# Binding a Deinococcus response regulator with a small helical protein

A surface that mixes greasy side chains, charges and exposed backbone poses a chemical problem. A binder gains by shielding the nonpolar parts from water, but pays for any polar group it buries without a partner. This site on a response regulator from Deinococcus sonorensis is such a surface, assembled from helices, a short strand and a C-terminal tail.

The target sequence, which may be one domain of the protein: MLSAPDLLLVEDNNATGTLILSALSYVTPAPRCQIVPSGEAALSVLSAAEGPAQWPRLIVLDLILPGMSGFSLLRHLSDHPQLCRIPVVVLSVSHAEDDILASYKGYASSYLVKPHTFDDWVHMFQALLDFWLRTATLVPRRL

The starting design, a 69-residue minibinder with four helices: MSEEFRRRAQAIMEEEDRERARVLFRELIEFARRSKNKNYYLVYAFHLLSALDPDSPELRRAIIEAARS

Here is the predicted structure of the unmutated complex.
Amino acid sequence: MLSAPDLLLVEDNNATGTLILSALSYVTPAPRCQIVPSGEAALSVLSAAEGPAQWPRLIVLDLILPGMSGFSLLRHLSDHPQLCRIPVVVLSVSHAEDDILASYKGYASSYLVKPHTFDDWVHMFQALLDFWLRTATLVPRRL
Amino acid sequence: MSEEFRRRAQAIMEEEDRERARVLFRELIEFARRSKNKNYYLVYAFHLLSALDPDSPELRRAIIEAARS
């Protein structure tokens, strides 16, 4: 079937989705990105995959979604015996939500604060992809 | 990526003593803060911290504060 994307973006806002896709086009190497508008759509795509070869390598989840909350999606993924292996990075609107995000730390791999400028989106995604697609499997979890 | 940043990040990943690793991490944050590519390096450090020690609010706050300076 179709090749698995590098990145599954869960984002319901069209303007934000377009901005992110544009920023990703400036990242080297540019990832293949699939966007879904909801947690339900994300689970549908992941469930339809016929195995790990069809899974995205990274999920980026906008914390604010209609319907299924970002927390509910995180819990479903974390509790799943196979999908729990896919790193999930949460997009948040500010660092002021650190206490709320602390309740997510057992479920999400990391989070990002949405930057204010296009250049910062590009830099943020470049660092994100450099780490999660090229480095993370080398990092021991033992601090 | 800067060779110096990579070397510092690798030293953290190889360090077996938790308290020494945390010291090296604080030094990595300061190196990143003074770099021309500050935002790239601090975002990378944030993800590295999340992978190595997800329950470290002090270091997480230090990264956030460095990004604001």

All structures and changes in binding described here are computed, not measured. Each mutant is built from the current lead, the best design so far, and replaces it only by outranking it. Mutations are always in the binder, and target residues are labelled as such.

## The middle of helix 3

H47G ranks better than the starting design. In the middle of helix 3, H47 lies against target V89, L112, L128, F131 and W132, and hydrogen-bonds to target S110 and W132. Glycine only grazes this patch, but V43 now reaches target L128, and S50 meets target S109 and bonds to its backbone. Removing a bulky, polar ring may let the helix settle more comfortably. This mutant becomes the current lead.

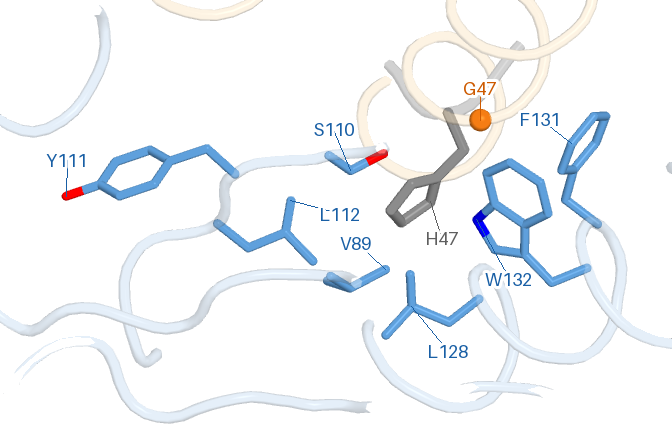
H47G near target S110, L112, L128, F131 and W132, with the old side chain gray, the new one orange and target residues blue. Dashes in these pictures mark polar contacts in a single prediction; some don't hold up in repeat predictions, and the text doesn't count them.

M13A/L48M is predicted to bind far more weakly. In the lead, M13 of helix 1 and L48 of helix 3 both touch target V139, while L48 also covers target F131 and the M13 backbone bonds to target R142. The mutant cannot be placed reliably. Poorer nonpolar packing is plausible, but either mutation could be responsible.

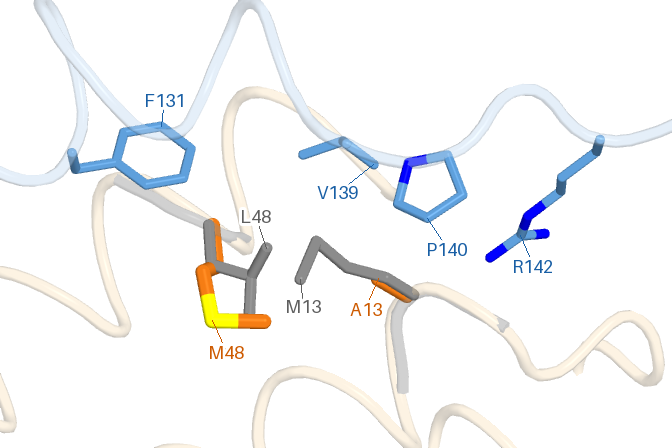
M13A/L48M with target F131, V139, P140 and R142.

For E15Q/L48Q, the predicted effect is strongly negative. The loop residue E15 bonds to target R142 through its backbone, which glutamine could also do. Suspicion therefore falls on L48Q, which offers a polar amide to the nonpolar target F131 and V139. With no trustworthy pose and no single mutant, this remains an inference.

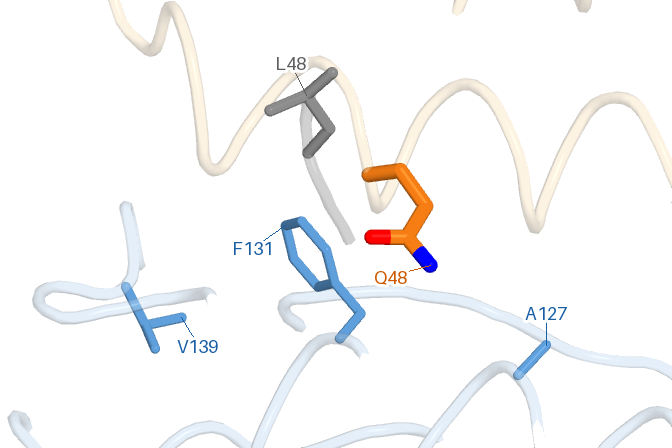
L48Q beside target A127, F131 and V139.

V43E/Y44F underperforms badly in silico. V43 sits among target L112, A127 and L128, where a carboxylate should be costly to bury. Y44 lies along target D130, F131 and T135 and hydrogen-bonds to that threonine, which a phenylalanine side chain cannot do. Either change might explain why no convincing complex emerges.

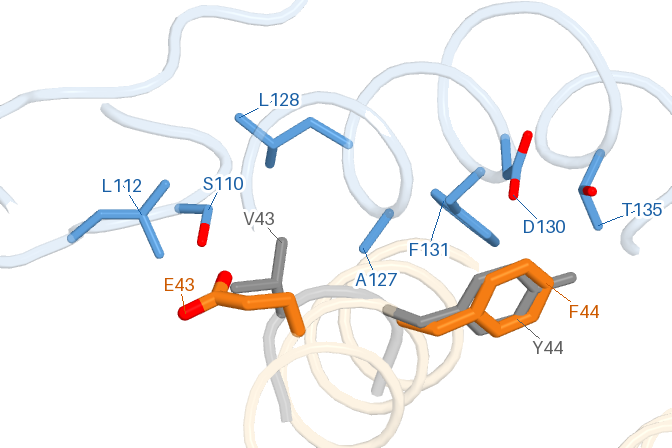
V43E/Y44F among target L112, A127, L128, D130, F131 and T135.

F46Q is predicted to bind more tightly. The phenylalanine rests against target Y104, S110 and Y111. Glutamine stays against target S110 and hydrogen-bonds to target Y104 and the backbone of target Y111, while R61 in helix 4 gains a salt bridge with target E97. An amide probably suits this spot because exposed strand backbone needs a polar partner. F46Q joins H47G in the current lead.

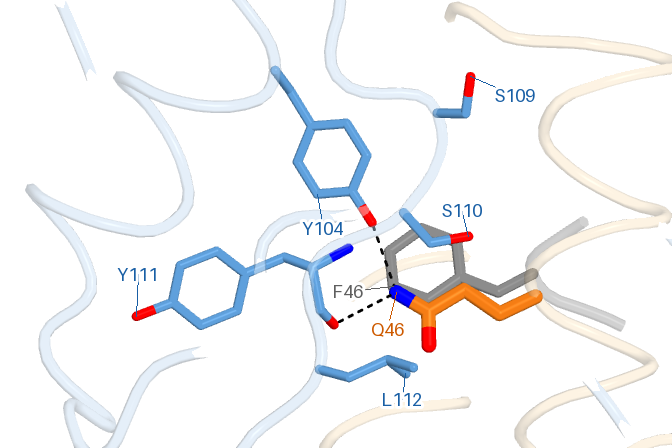
F46Q with target Y104, S110 and Y111.

Y40S/G47Y ranks far worse. Near the start of helix 3, Y40 covers target Q126, A127 and D130 and hydrogen-bonds to the aspartate, a reach that serine lacks. Tyrosine at 47 returns a large ring to the place where removing one helps. Lost packing and crowding are both reasonable readings, and there is no dependable pose to decide between them.

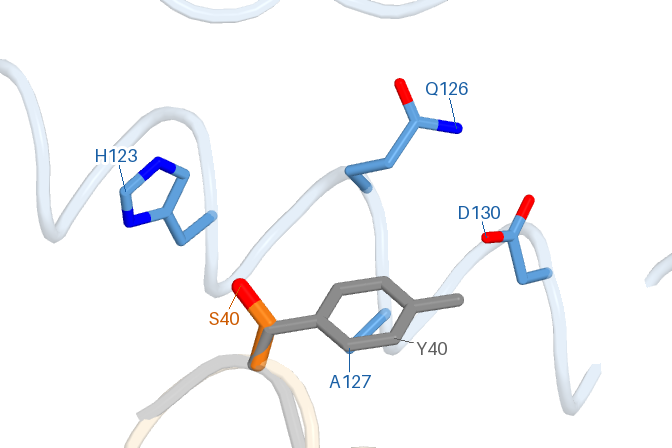
Y40S laid onto the earlier design's pose, near target H123, Q126, A127 and D130.

## Helix 3 and its flanking helices

M13P/I64Q ranks about the same, and is not kept. Residue 13 trades contact with target V139 for target P140. In helix 4, I64 leans on target I100, whereas glutamine only brushes target I100 and Y104. A21 also loses target L143, and L52 loses target P140. These outer contacts seem adjustable, although opposing effects could be cancelling.

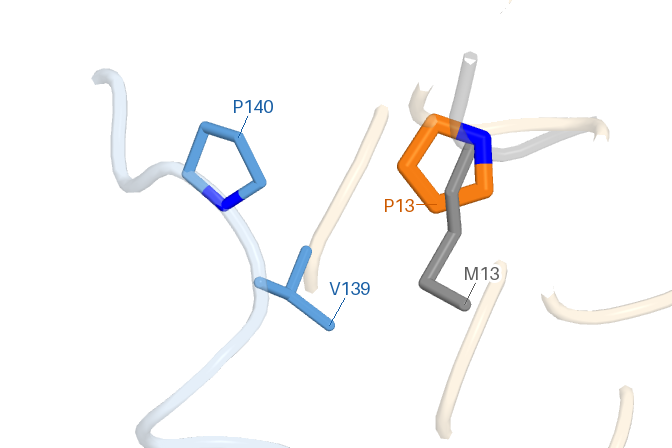
M13P beside target V139 and P140.

N39Y/L48F outperforms the current lead in silico. Early in helix 3, N39 hydrogen-bonds to target D120, and tyrosine replaces that bond with packing against target D120 and M124. F48 keeps the leucine's partners, target F131 and V139, while L52 loses target P140. Either ring may bury more nonpolar surface, so neither gets sole credit. Both mutations are carried forward.

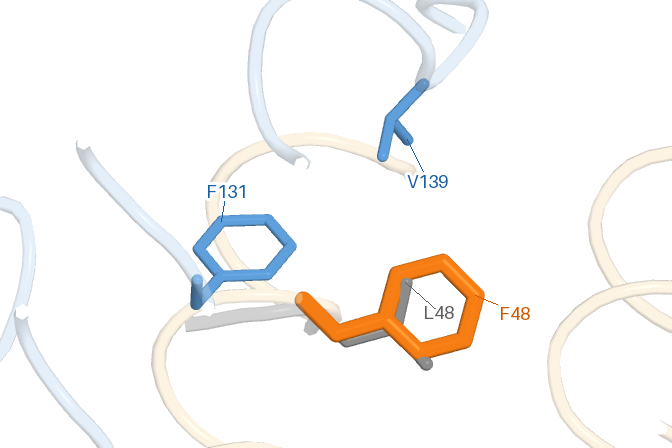
L48F with target F131 and V139.

Y44F/Q46R is much less likely to bind, by the model. The pair removes the hydroxyl that bonds to target T135 and the amide that bonds to target Y104 and Y111, and no reliable complex is found. Arginine may be too long and too highly charged for the strand. Y44F is shared with another poorly ranked mutant, which is suggestive but does not isolate it.

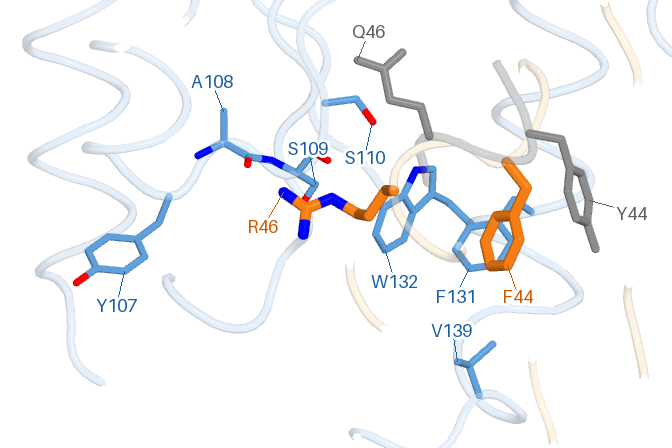
Y44F/Q46R laid onto the earlier design's pose, near target Y107, S109, S110, F131 and W132.

The predicted effect of E14Y/Y40N is large and negative. E14, in helix 1, makes only glancing contact with target R142, whereas Y40 spreads over target Q126, A127 and D130. The mutant's placement is uncertain, but losing the ring at 40 seems the likelier cause, in keeping with Y40S/G47Y.

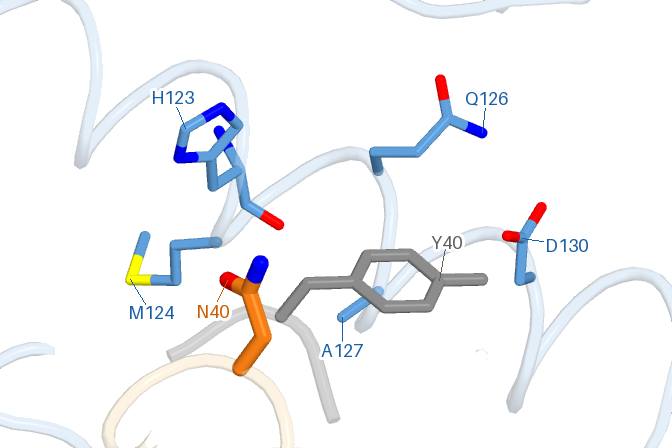
Y40N near target H123, Q126, A127 and D130.

R18K leaves predicted binding essentially unchanged. Both side chains rest against target L143 from helix 2, which suggests that the contact uses their shared hydrocarbon stem more than the charged tip. The lead keeps arginine.

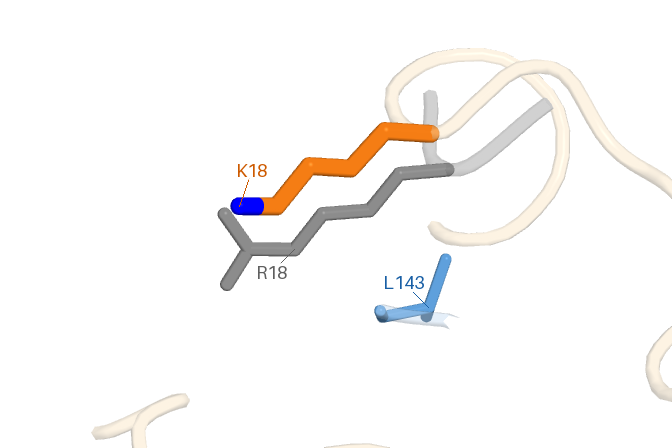
R18K beside target L143.

Q46F ranks far below the current lead. The restored phenylalanine touches target Y104 but gives up the hydrogen bonds to it and to the backbone of target Y111, and S50 loses its packing against target S109. Single mutations in both directions now favor glutamine, supporting the idea that this position needs polar pairing more than nonpolar bulk.

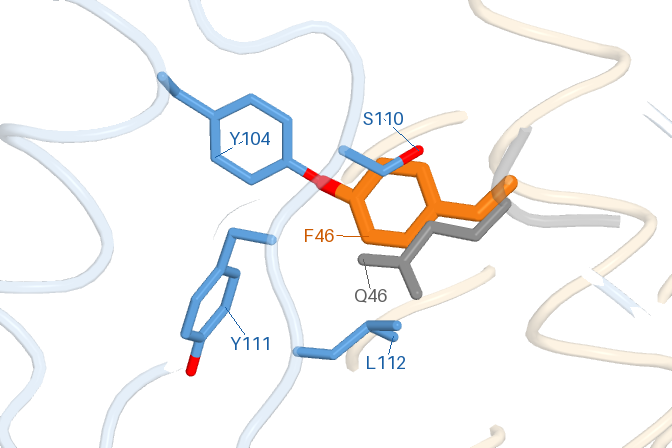
Q46F with target Y104, S110, Y111 and L112.

## Around the target's tail

S50T/L52E is predicted to bind much more weakly. Late in helix 3, threonine preserves the serine's bond to the backbone of target S109 but loses target W132. L52 lies against target V139 and R142, whereas glutamate finds no lasting partner. F48 also loses target V139, A51 target F131, and M13 target P140. New contacts from Y39 to target V113 and P115 apparently do not compensate. A charge at 52 may loosen the tail, though the branched threonine could contribute.

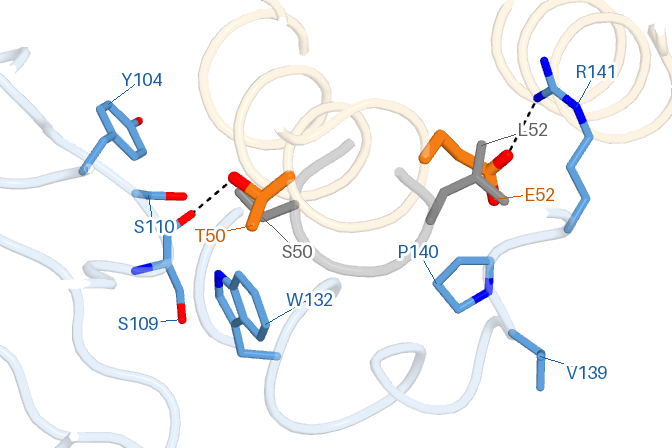
S50T/L52E near target S109, W132, V139, P140 and R141.

I12L underperforms by a wide margin in silico. Neither side chain at this helix 1 position steadily touches the target, yet the pose shifts. In helix 4, I63 gains target I100 and Y104, and I64 gains target E97. Meanwhile S50 loses its packing with target S109 and W132, and L52 loses target V139. Direct contacts at 12 do not explain the result, and altered packing inside the binder is one possibility.

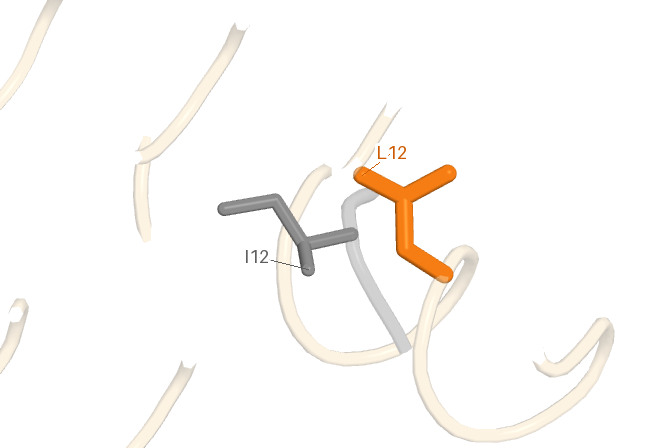
I12L, with the old binder laid onto the new pose and no target residue close enough to draw.

I12E/R60Q ranks worse. Position 12 again has no stable target partner, and replacing R60 in helix 4 removes its contact with target Y104. The binder shifts, so that M13 leaves target V139 and P140, F25 reaches target V139, and N37 and Y39 rearrange around target H123. The shift fits an indirect role for I12, but the contacts do not explain why this pair costs less than I12L.

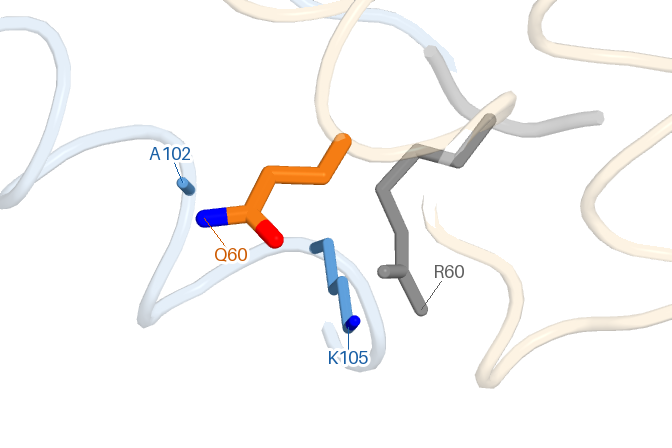
R60Q near target A102 and K105, with the old binder laid onto the new pose.

With A51P, the design is far less likely to bind, by the model. A51 fits against target F131 and V139, and proline keeps only the valine. Next door, S50 loses both its hydrogen bond and its packing with target S109, and M13 loses target P140. Proline has no backbone NH to donate within a helix, so it probably distorts this turn of helix 3.

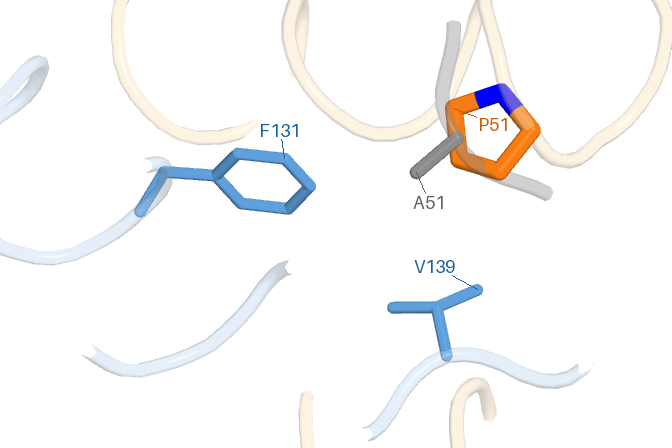
A51P with target F131 and V139.

## The loops and the two ends of helix 3

E16D/Y39V has a positive predicted effect. The loop residue E16 scarcely meets target R142, while the shorter aspartate forms a salt bridge with it. Valine at 39 retains the tyrosine's contacts with target D120 and M124 and adds target H123, so a ring seems unnecessary there. Better charge placement, snugger packing or both could account for the gain. Both mutations enter the current lead.

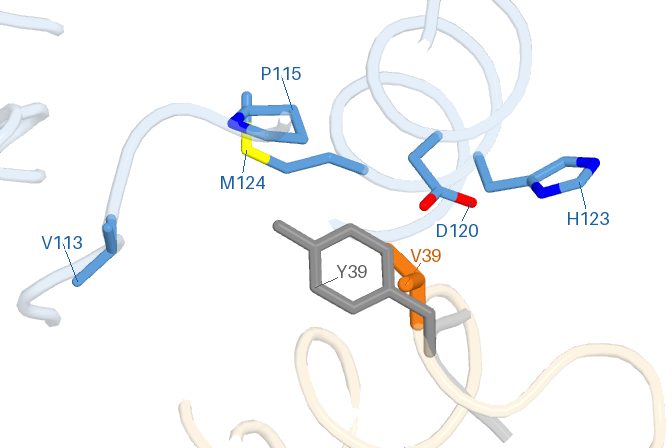
Y39V near target D120, H123 and M124.

N37L/S50Y ranks much worse. N37, in the loop before helix 3, touches and hydrogen-bonds to target H123, and a leucine side chain cannot make that bond. S50 bonds to the backbone of target S109 beside target W132, where tyrosine is probably too large. The mutant has no credible pose, so the blame cannot be divided.

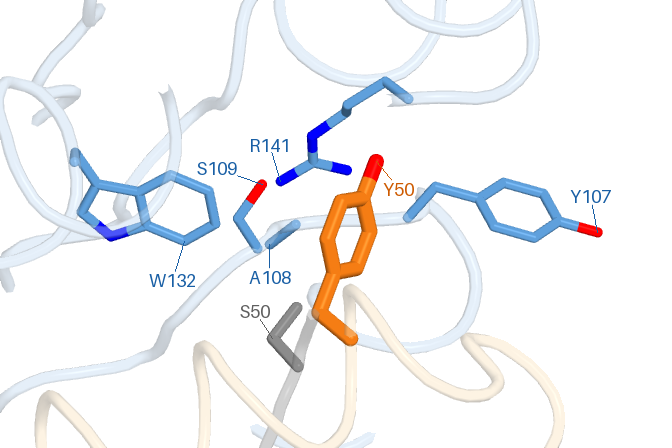
S50Y among target Y107, A108, S109, W132 and R141.

V39N/A51S is predicted to bind more weakly. V39 nestles against target D120, H123 and M124, while asparagine only skims the aspartate. Serine at 51 keeps the alanine's contacts with target F131 and V139, but brings a hydroxyl into nonpolar surroundings. Lost packing at 39 would agree with the earlier mutants there, although that position is never changed alone.

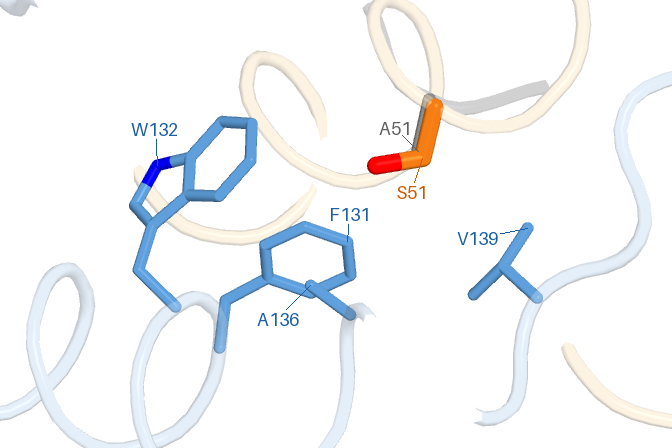
A51S near target F131, W132, A136 and V139.

## The whole interface

The best design carries E16D/N39V/F46Q/H47G/L48F. It ranks far better than the starting design, and its interface is predicted with confidence.

Its sequence: MSEEFRRRAQAIMEEDDRERARVLFRELIEFARRSKNKVYYLVYAQGFLSALDPDSPELRRAIIEAARS

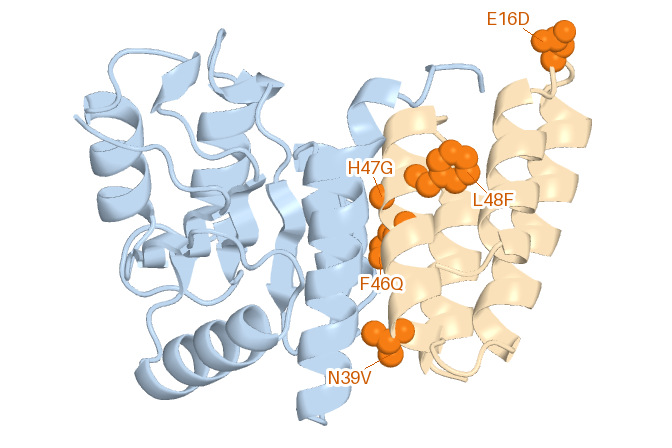
The whole final complex, with the target pale blue, the binder pale orange and side chains that differ from the start as orange spheres.

The predictions favor a binder whose helix 3 carries the interface. Its nonpolar face uses V39 against target M124, V43 against target L112, A127 and L128, and F48, A51 and L52 around target F131 and V139. Tyrosines at 40 and 44 combine packing with hydrogen bonds to target D130 and T135. Most of these preferences come from paired mutations and are tentative.

The clearest preferences are for glycine over histidine at 47, facing target F131 and W132, and for glutamine over phenylalanine at 46, pairing with target Y104 and the strand backbone. A small hydroxyl side chain at 50 appears to suit the backbone of target S109. Around the rim, the model pairs D16 with target R142, N37 with target H123 and R61 with target E97.

The predictions argue against proline at 51 and against replacing I12, despite its lack of steady target contact. With less certainty, they also disfavor bulk at 47 or 50, shortening Y40, removing the hydroxyl of Y44, and placing charged or polar groups at 43, 48 or 52.